# Shaping a minibinder against Ehrlichia canis GTPase Obg

A phenylalanine on a loop of the target, GTPase Obg from Ehrlichia canis, marked this binding site. The second and third helices of a 93-residue minibinder gathered around it, while the first helix lay along a stretch of target tyrosines and histidines. All structures and outcomes here were computed predictions, untested by experiment.

Target sequence: MSFIDEAKIYLKAGNGGDGCSSFRREKFIEFGGPDGGNGGNGGNIIFYTSHHINTLLYFRYKQHIKAENGNPGSSKKKSGSSGKDVIIKVPIGTQLYDEDGMLITDLNEENQKFIAAHGGKGGIGNANYKTSTNRAPRHFTFGKRGEEKHIILKLKIISDVGIIGLPNAGKSSFLASCTNSKTKIADYPFTTLEPHLGVAFIDNTELVLADIPGLIPGAHLGHGIGDKFLKHIERCSILLHIIDCTLDNIIESYECIRKELSFYNKELSNKTEFIVLNKSDLLDKKEINQKKQILSNHTKKEIFISSIKNNRYPILSTLIKQIHKKYTNTKPHIYDPFNI

Starting binder: DDDFEELIKLMEELLEEYEKLMDDAEKKFDAVDEDDDEKKDKIYEEYTKKMKELLERMKEKGKKNLNKEQREALKELMMLQYFFFVIVMIRYM

Predicted starting complex, target first:
Amino acid sequence: MSFIDEAKIYLKAGNGGDGCSSFRREKFIEFGGPDGGNGGNGGNIIFYTSHHINTLLYFRYKQHIKAENGNPGSSKKKSGSSGKDVIIKVPIGTQLYDEDGMLITDLNEENQKFIAAHGGKGGIGNANYKTSTNRAPRHFTFGKRGEEKHIILKLKIISDVGIIGLPNAGKSSFLASCTNSKTKIADYPFTTLEPHLGVAFIDNTELVLADIPGLIPGAHLGHGIGDKFLKHIERCSILLHIIDCTLDNIIESYECIRKELSFYNKELSNKTEFIVLNKSDLLDKKEINQKKQILSNHTKKEIFISSIKNNRYPILSTLIKQIHKKYTNTKPHIYDPFNI
Amino acid sequence: DDDFEELIKLMEELLEEYEKLMDDAEKKFDAVDEDDDEKKDKIYEEYTKKMKELLERMKEKGKKNLNKEQREALKELMMLQYFFFVIVMIRYM
């Protein structure tokens, strides 16, 4: 899931250049024929999807996009040059909305182009108004203005699951048991944190799972490095909180992580969270049910029971359903201008 | 916009260099047998090194050209791009 899911930008396509009204200047001829050329077209603003672009963060800082104007026509029937188009790369899955919140287009395919703002047409020069009955027209037209609009870019939520919990809760072994491929330690260049990443493939859906090392008490005390850990959690759509069910006080274990999340900001504490009571193979069924009941009385969040050997599919299936629900609930009423 | 001109230039450079590295890595993965884990691991290690070198160059350019707030914005983009680099590499492995 991208950390940046929305950006509002201003587009100004290029204006067309004016047509020219002029007449040839020739030695010994007082009045030549019309020779004003046309203006060039203004440049378009074009969005282009790339699979190498995965965030709208650039548009937080580049909020004004302007294409080049067309040049005016000149004497001697010279047309003005057209303004250059502006091509803007965006992620696959970027949606464009107007200021009223109506969907303009959904850019779902790789290498897809869309003209978001059309350049203005160049004006016509007087040379092109010459007829057999009007051999010296003075008429010309101005270039048309390019389109000008605000649009809203929205990136579809890509399913990422953040695995959280105290040290030794079994986060890394849970991650390994859920993934269909090798996990990799993400050795980030600007932090000592090394989250493990894995990819699970279930029901034709791909889930990116991250074992993010739990914050140690005190990391929230403004060390700056804690911001990098929080940025990983903020990028996750759903939190999966792993709790060692063999601990004496599972409520304290739960609240320790909840306190750290709440301390950093409300958006983190409000993320959809599921709880996994892990290491259930070390307890009998009565003990597991007792632990689950104690935690259910403390929180309304959904609680799963897990060991490394079982119960992966119900957890992953629930995560997939919740992620699909987010996509469905975030789609606006779709205006379809192409069926008109 | 004028206030962020240098930041925008560096972000564009980062994204362009990232795209070149990713295209190159993907071509190398496509040329390797799907079950040759040893070669895949070597490609991952090679391009992880190249990606980290790119990010260090961008960090140094940020120190020279950007104020503190702008350096943090560039760093955020670098972290996001590295995250997605790792995810794409895992998919090939």
């Amino acid at each position: 899931m991208s950390f940046i899911d929305e950006a509002k930008i201003y587009l100004k396509a290029g204006n067309g250049g004016d047509g020219c009204s002029s007449f040839r200047r020739e030695k010994f001829i007082e009045f030549g024929g019309p020779d004003g050329g046309n203006g060039g077209n203004g440049g378009n603003i074009i969005f282009y999807t790339s699979h190498h672009i995965n965030t709208l963060l650039y548009f937080r800082y580049k909020q004004h996009i302007k294409a080049e104007n067309g040049n005016p026509g000149s004497s001697k029937k010279k047309s003005g040059s057209s303004g250059k188009d502006v091509i803007i790369k965006v992620p696959i899955g970027t949606q464009l909305y107007d200021e009223d919140g109506m969907l303009i287009t959904d850019l779902n395919e790789e290498n897809q182009k869309f003209i978001a703002a059309h350049g203005g047409k160049g004006g016509i020069g007087n040379a092109n108004y010459k007829t057999s009955t009007n051999r010296a027209p003075r008429h010309f037209t101005f270039g048309k203005r390019g389109e000008e609009k605000h649009i809203i870019l929205k990136l579809k939520i890509i399913s990422d699951v953040g695995i959280i919990g105290l040290p030794n809760a079994g986060k890394s072994s849970f991650l390994a048991s859920c993934t269909n491929s090798k996990t990799k330690i993400a050795d980030y260049p600007f932090t000592t944190l090394e989250p493990h990443l894995g990819v699970a493939f279930i029901d034709n859906t791909e889930l990116v799972l991250a074992d993010i090392p739990g914050l140690i008490p005190g990391a929230h005390l403004g060390h700056g490095i804690g911001d990098k850990f929080l940025k990983h959690i903020e990028r996750c759509s759903i939190l999966l909180h792993i709790i060692d069910c063999t601990l004496d006080n599972i409520i304290e274990s739960y609240e320790c992580i909840r306190k750290e999340l709440s301390f950093y900001n409300k958006e983190l504490s409000n993320k959809t969270e599921f709880i996994v009571l892990n290491k259930s193979d070390l307890l009998d069924k009565k003990e597991i049910n007792q632990k689950k009941q104690i935690l259910s009385n403390h929180t309304k969040k959904e609680i799963f029971i897990s060991s490394i050997k079982n119960n992966r599919y119900p957890i992953l299936s629930t995560l997939i359903k919740q992620i699909h629900k987010k996509y469905t609930n975030t789609k606006p009423h779709i205006y379809d201008p192409f069926n008109i | 916009d004028d206030d962020f001109e240098e930041l925008i230039k560096l972000m564009e450079e980062l994204l362009e260099e990232y795209e070149k590295l990713m295209d190159d890595a993907e071509k190398k993965f496509d040329a390797v047998d799907e079950d040759d884990d040893e070669k895949k691991d070597k490609i991952y290690e090679e391009y992880t090194k190249k990606m980290k070198e790119l990010l260090e160059r961008m960090k140094e350019k940020g120190k020279k050209n950007l104020n503190k707030e702008q350096r943090e914005a560039l760093k955020e983009l670098m972290m996001l791009q590295y995250f997605f680099f790792v995810i794409v590499m895992i998919r090939y492995m």

Each mutant was made from the best binder so far, called the parent sequence, and compared with it.

## The target's Leu197 strand and His52 loop

Under D30R and F83Y, the predicted interface became stronger, and both edits were kept. Binder position 30 had no steady contact before or after. On helix 3, Tyr83 stayed against target Leu197 but left Tyr188, while binder Ile90 gained packing with target Lys182 and Thr183. Helix 3 may have settled differently, though neither edit was tested alone.

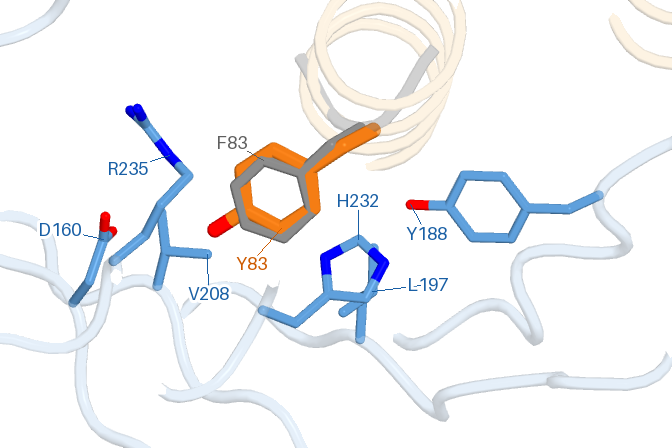
F83Y, with the old side chain in gray, the new one in orange, and target residues including Asp160, Tyr188, Leu197 and His232 in blue. In every panel, a dashed line is a polar contact in that particular model; the text follows the consensus of the predictions, so the two can differ.

Put simply, E26K and K75Y made the modelled binder stick less tightly, and they were dropped. Reversing the charge at binder position 26 traded a hydrogen bond to target His51 for contact with Phe338, and binder Met22 came off target His52. Binder Tyr75 found no steady partner, where lysine had grazed target Phe190. A weaker hold on the histidines plausibly contributed.

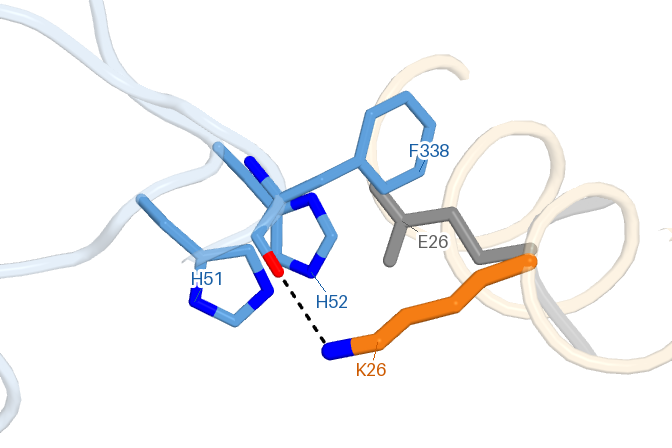
E26K with target His51, His52 and Phe338.

With M22F and K75M, predicted binding came out stronger than for the parent sequence, and both were carried forward. Binder Phe22 kept the contact with target His52, and Met75 now rested on target Phe190, although binder Met78 left it. Binder Tyr18 also gained a hydrogen bond to the backbone of target His52. Flexible, nonpolar methionine may suit the Phe190 ring better than lysine or tyrosine, but its effect could not be separated from that of M22F.

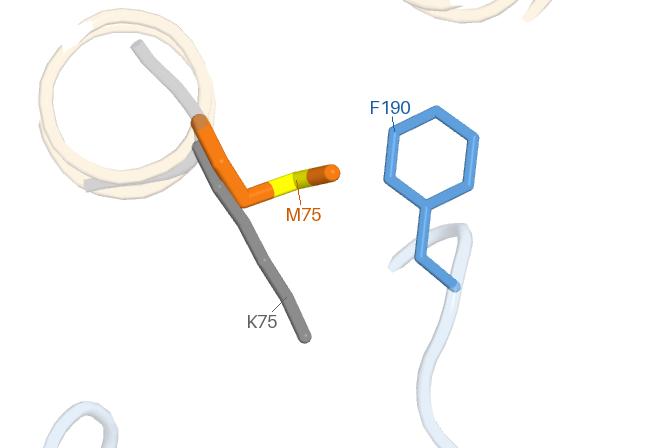
K75M with target Phe190.

## The binder's second and third helices

D41Y and L55I produced computed binding about equivalent to that of the parent sequence, which was retained. Binder Tyr41 gave up the aspartate's salt bridges to target Lys182 and Lys184, while Ile55 preserved the packing on target Pro189 and Phe190. Either those bridges mattered little or other changes compensated, such as a new hydrogen bond from binder Glu19 to target His52.

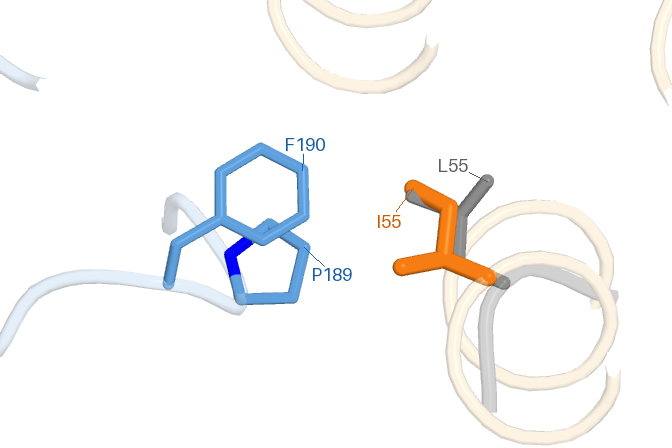
L55I with target Pro189 and Phe190.

Under L80W and I87F, the modelled interface became weaker, so neither was kept. Binder Trp80 reached target Lys231, His232 and Arg235, and Phe87 met target Val208 as isoleucine had. Between them, binder Tyr82 lost target Pro189 and binder Tyr83 lost target Leu197. The larger rings may have displaced their neighbours on helix 3.

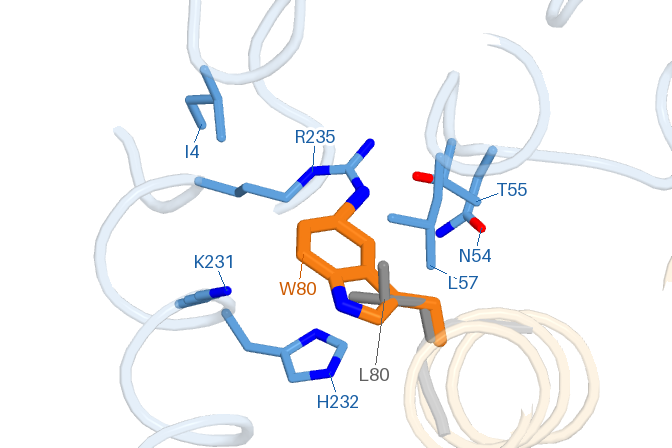
L80W among target residues including Thr55, Lys231, His232 and Arg235.

## The target surface from His51 to Lys62

I8R, E12A, E19T and E72P together made the binder stick far less tightly in the prediction, and all were discarded. Binder Arg8 put a positive charge near target Lys62, Ala12 lost the hydrogen bond and packing with target Tyr58, and Thr19 lost the salt bridge to target Lys89. Binder Pro72, a residue type that often disturbs helices, lost a backbone hydrogen bond to target Lys228. Any of these could have contributed.

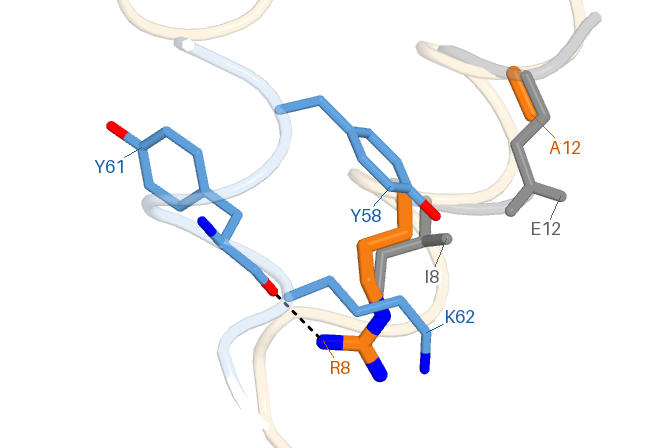
I8R and E12A with target Tyr58, Tyr61 and Lys62.

With D41E and F84N, computed binding came out stronger, and this mutant became the parent sequence. Binder Phe84 had lain against target His52, Ile53 and Asn54. Asparagine kept the Asn54 contact and hydrogen-bonded to the backbone of His51 and His52. A small amide suits the free backbone groups of a loop, which may explain the gain, though it was not tested alone. Binder Glu41 bridged to target Lys184 but no longer to Lys182.

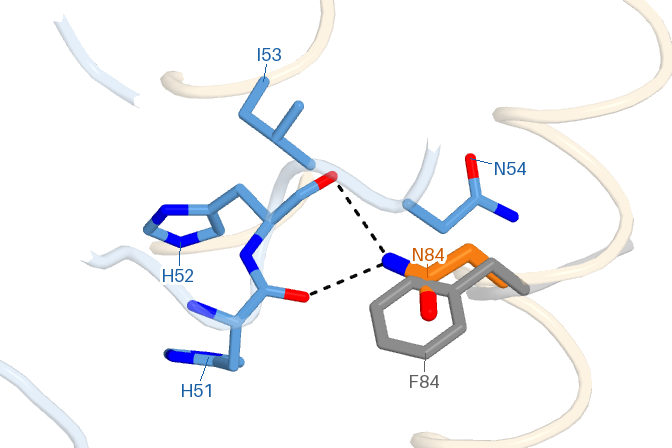
F84N with target His51, His52, Ile53 and Asn54.

E19Q, R30K, K52A and Q81E produced looser predicted binding than the parent sequence and were set aside. Binder Gln19 had only a hydrogen bond in place of the salt bridge to target Lys89, and binder Ala52 could not pair with target Asp187. Binder positions 30 and 81 lost hydrogen bonds to the target backbone at Pro337 and His52, respectively. These polar losses probably added up.

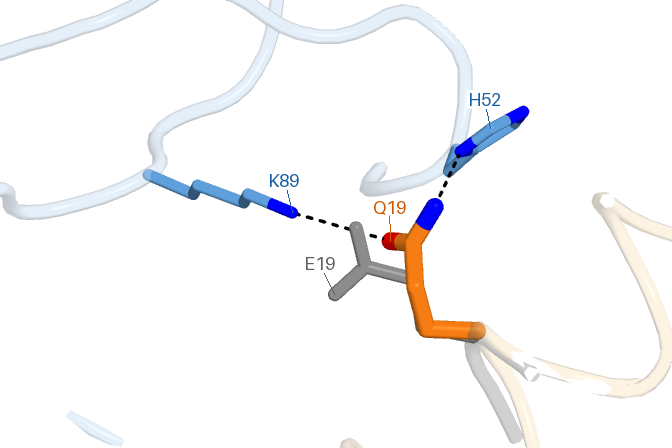
E19Q with target His52 and Lys89.

## The target's aromatic patches

Under E12W and L55R, the predicted interface weakened, leaving the parent sequence in place. Binder Trp12 still touched target Tyr58, but without the glutamate's hydrogen bond. Binder Arg55 kept target Pro189 and lost Phe190, as did binder Lys59 its own contact with that ring. Since isoleucine had been tolerated at position 55, a charged side chain may fit this nonpolar patch poorly.

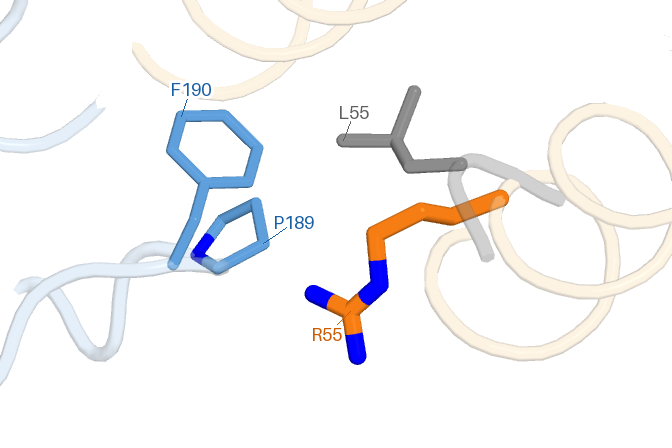
L55R with target Pro189 and Phe190.

Put simply, L7R and E72H made the modelled binder stick far less tightly, and both were rejected. Binder Arg7 still lay against target Tyr61, and position 72 had no steady contact either way. Elsewhere, binder Asp37 lost its salt bridge to target Lys182. The contacts did not explain so large a drop, though replacing a helix leucine with a charged residue could disturb the binder's own packing.

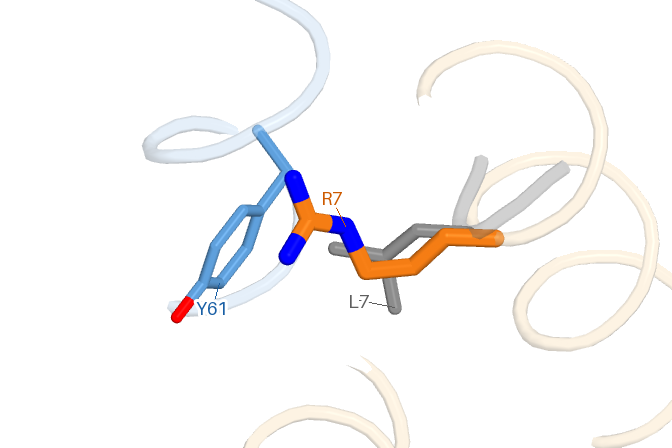
L7R with target Tyr61.

With E19D, E56M, K59H and Y82F, predicted binding came out stronger, and all were adopted. Binder Asp19 kept the salt bridge to target Lys89 and hydrogen-bonded to His52. Binder Met56 met target Pro189, and His59 kept the contact with target Phe190. Lacking a hydroxyl, binder Phe82 lost the hydrogen bond to the backbone of target Asp187 and sat against Ala186 and Tyr188. Binder Met78 regained target Phe190, and Met79 added a backbone hydrogen bond to target Tyr188. Together, the edits may have improved the fit along this loop.

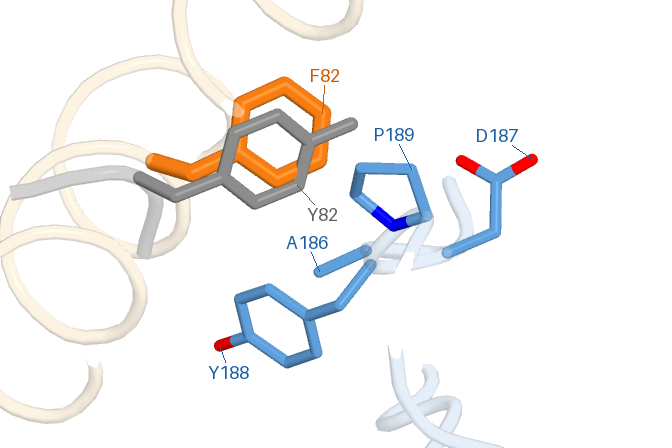
Y82F with target Ala186, Asp187, Tyr188 and Pro189.

## The target surface along binder helix 3

K52H and I90L produced modelled binding about equivalent to that of the parent sequence and were not kept. The binder's new histidine replaced a salt bridge to target Asp187 with hydrogen bonds. Binder Leu90 retained target Lys184, Leu197 and Val199 and added Thr183 and Gly198, but the wider contact brought no evident net benefit.

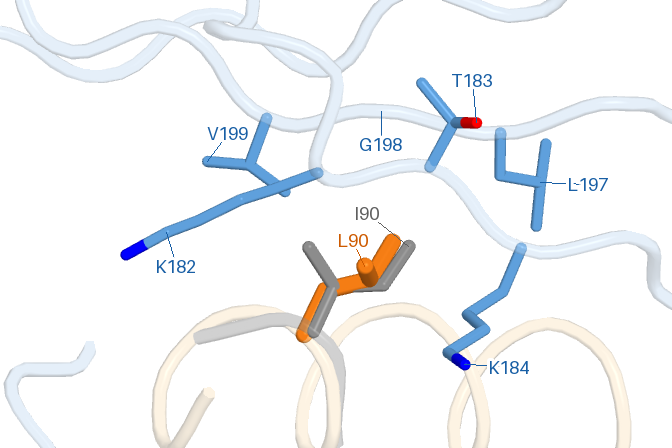
I90L among target residues including Thr183, Lys184, Leu197, Gly198 and Val199.

Under L80P and Q81E, the computed interface became weaker, and the parent sequence stood. Binder Pro80 exchanged packing on target Thr55 and Arg235 for His232, Glu81 moved its hydrogen bond from the backbone of target His52 to that of Asn54, and binder Glu76 left target Leu57. Proline cannot donate a backbone hydrogen bond and may have distorted helix 3.

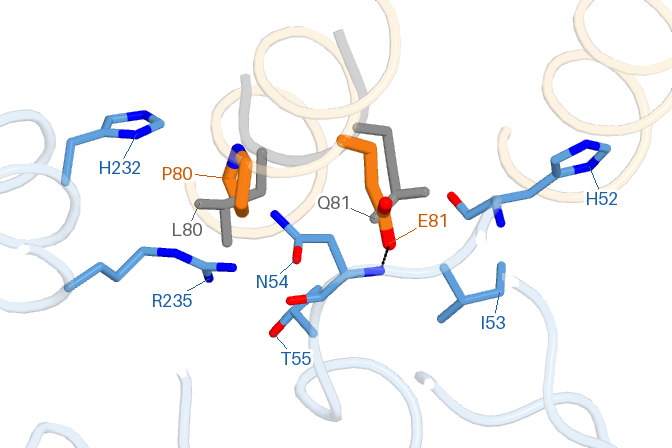
L80P and Q81E with target His52, Ile53, Asn54, Thr55, His232 and Arg235.

M79I and Q81H left the binder predicted to stick about as before, and they were not adopted. Binder Ile79 reproduced methionine's contacts with target Tyr188, Phe190, Lys228 and His232. Binder His81 only brushed the target and lost the hydrogen bond to its His52 backbone, suggesting that this bond was dispensable.

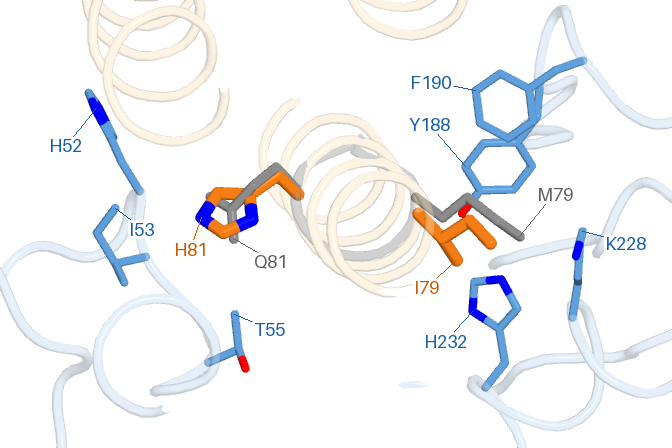
M79I and Q81H among target residues including His52, Tyr188, Phe190, Lys228 and His232.

## The whole interface

The best design carried E19D, M22F, D30R, D41E, E56M, K59H, K75M, Y82F, F83Y and F84N. It was predicted to bind far better than the starting binder, with a confidently modelled interface.

Final binder: DDDFEELIKLMEELLEEYDKLFDDAEKKFRAVDEDDDEKKEKIYEEYTKKMKELLMRMHEKGKKNLNKEQREALMELMMLQFYNFVIVMIRYM

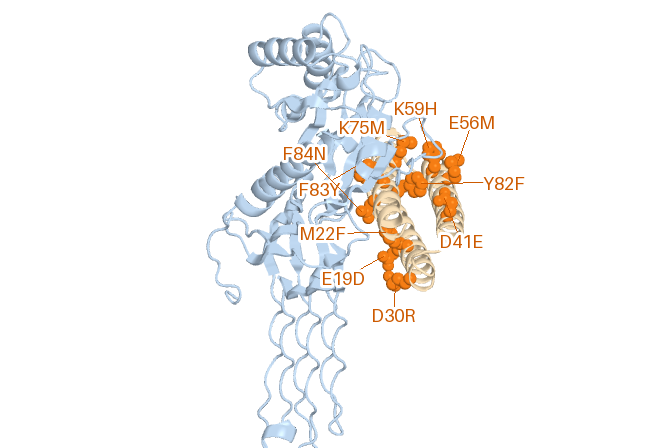
The final complex, with the target in pale blue, the binder in pale orange, and side chains that differ from the start as orange spheres.

Because edits always came in groups, the preference at any one position remained an inference. Around target Tyr188, Pro189 and Phe190, the predictions favored nonpolar side chains at binder positions 55, 56, 75, 78, 79 and 82. Binder Tyr83, Val86, Ile87 and Ile90 covered the target strands, with Tyr83 also hydrogen-bonding to target Asp160. Against target Tyr58 and Tyr61, the favored binders kept nonpolar Leu7 and Ile8 and hydrogen-bonding Glu12.

At target His51 and His52, the predictions favored a ring at binder position 22 among polar partners: Glu26, Asn84 and an acid at 19 that also paired with target Lys89. They disfavored mutants with arginine at binder positions 7, 8 or 55, without the acids at 12, 19 or 26, with proline in helix 3, or with bulky rings at both 80 and 87.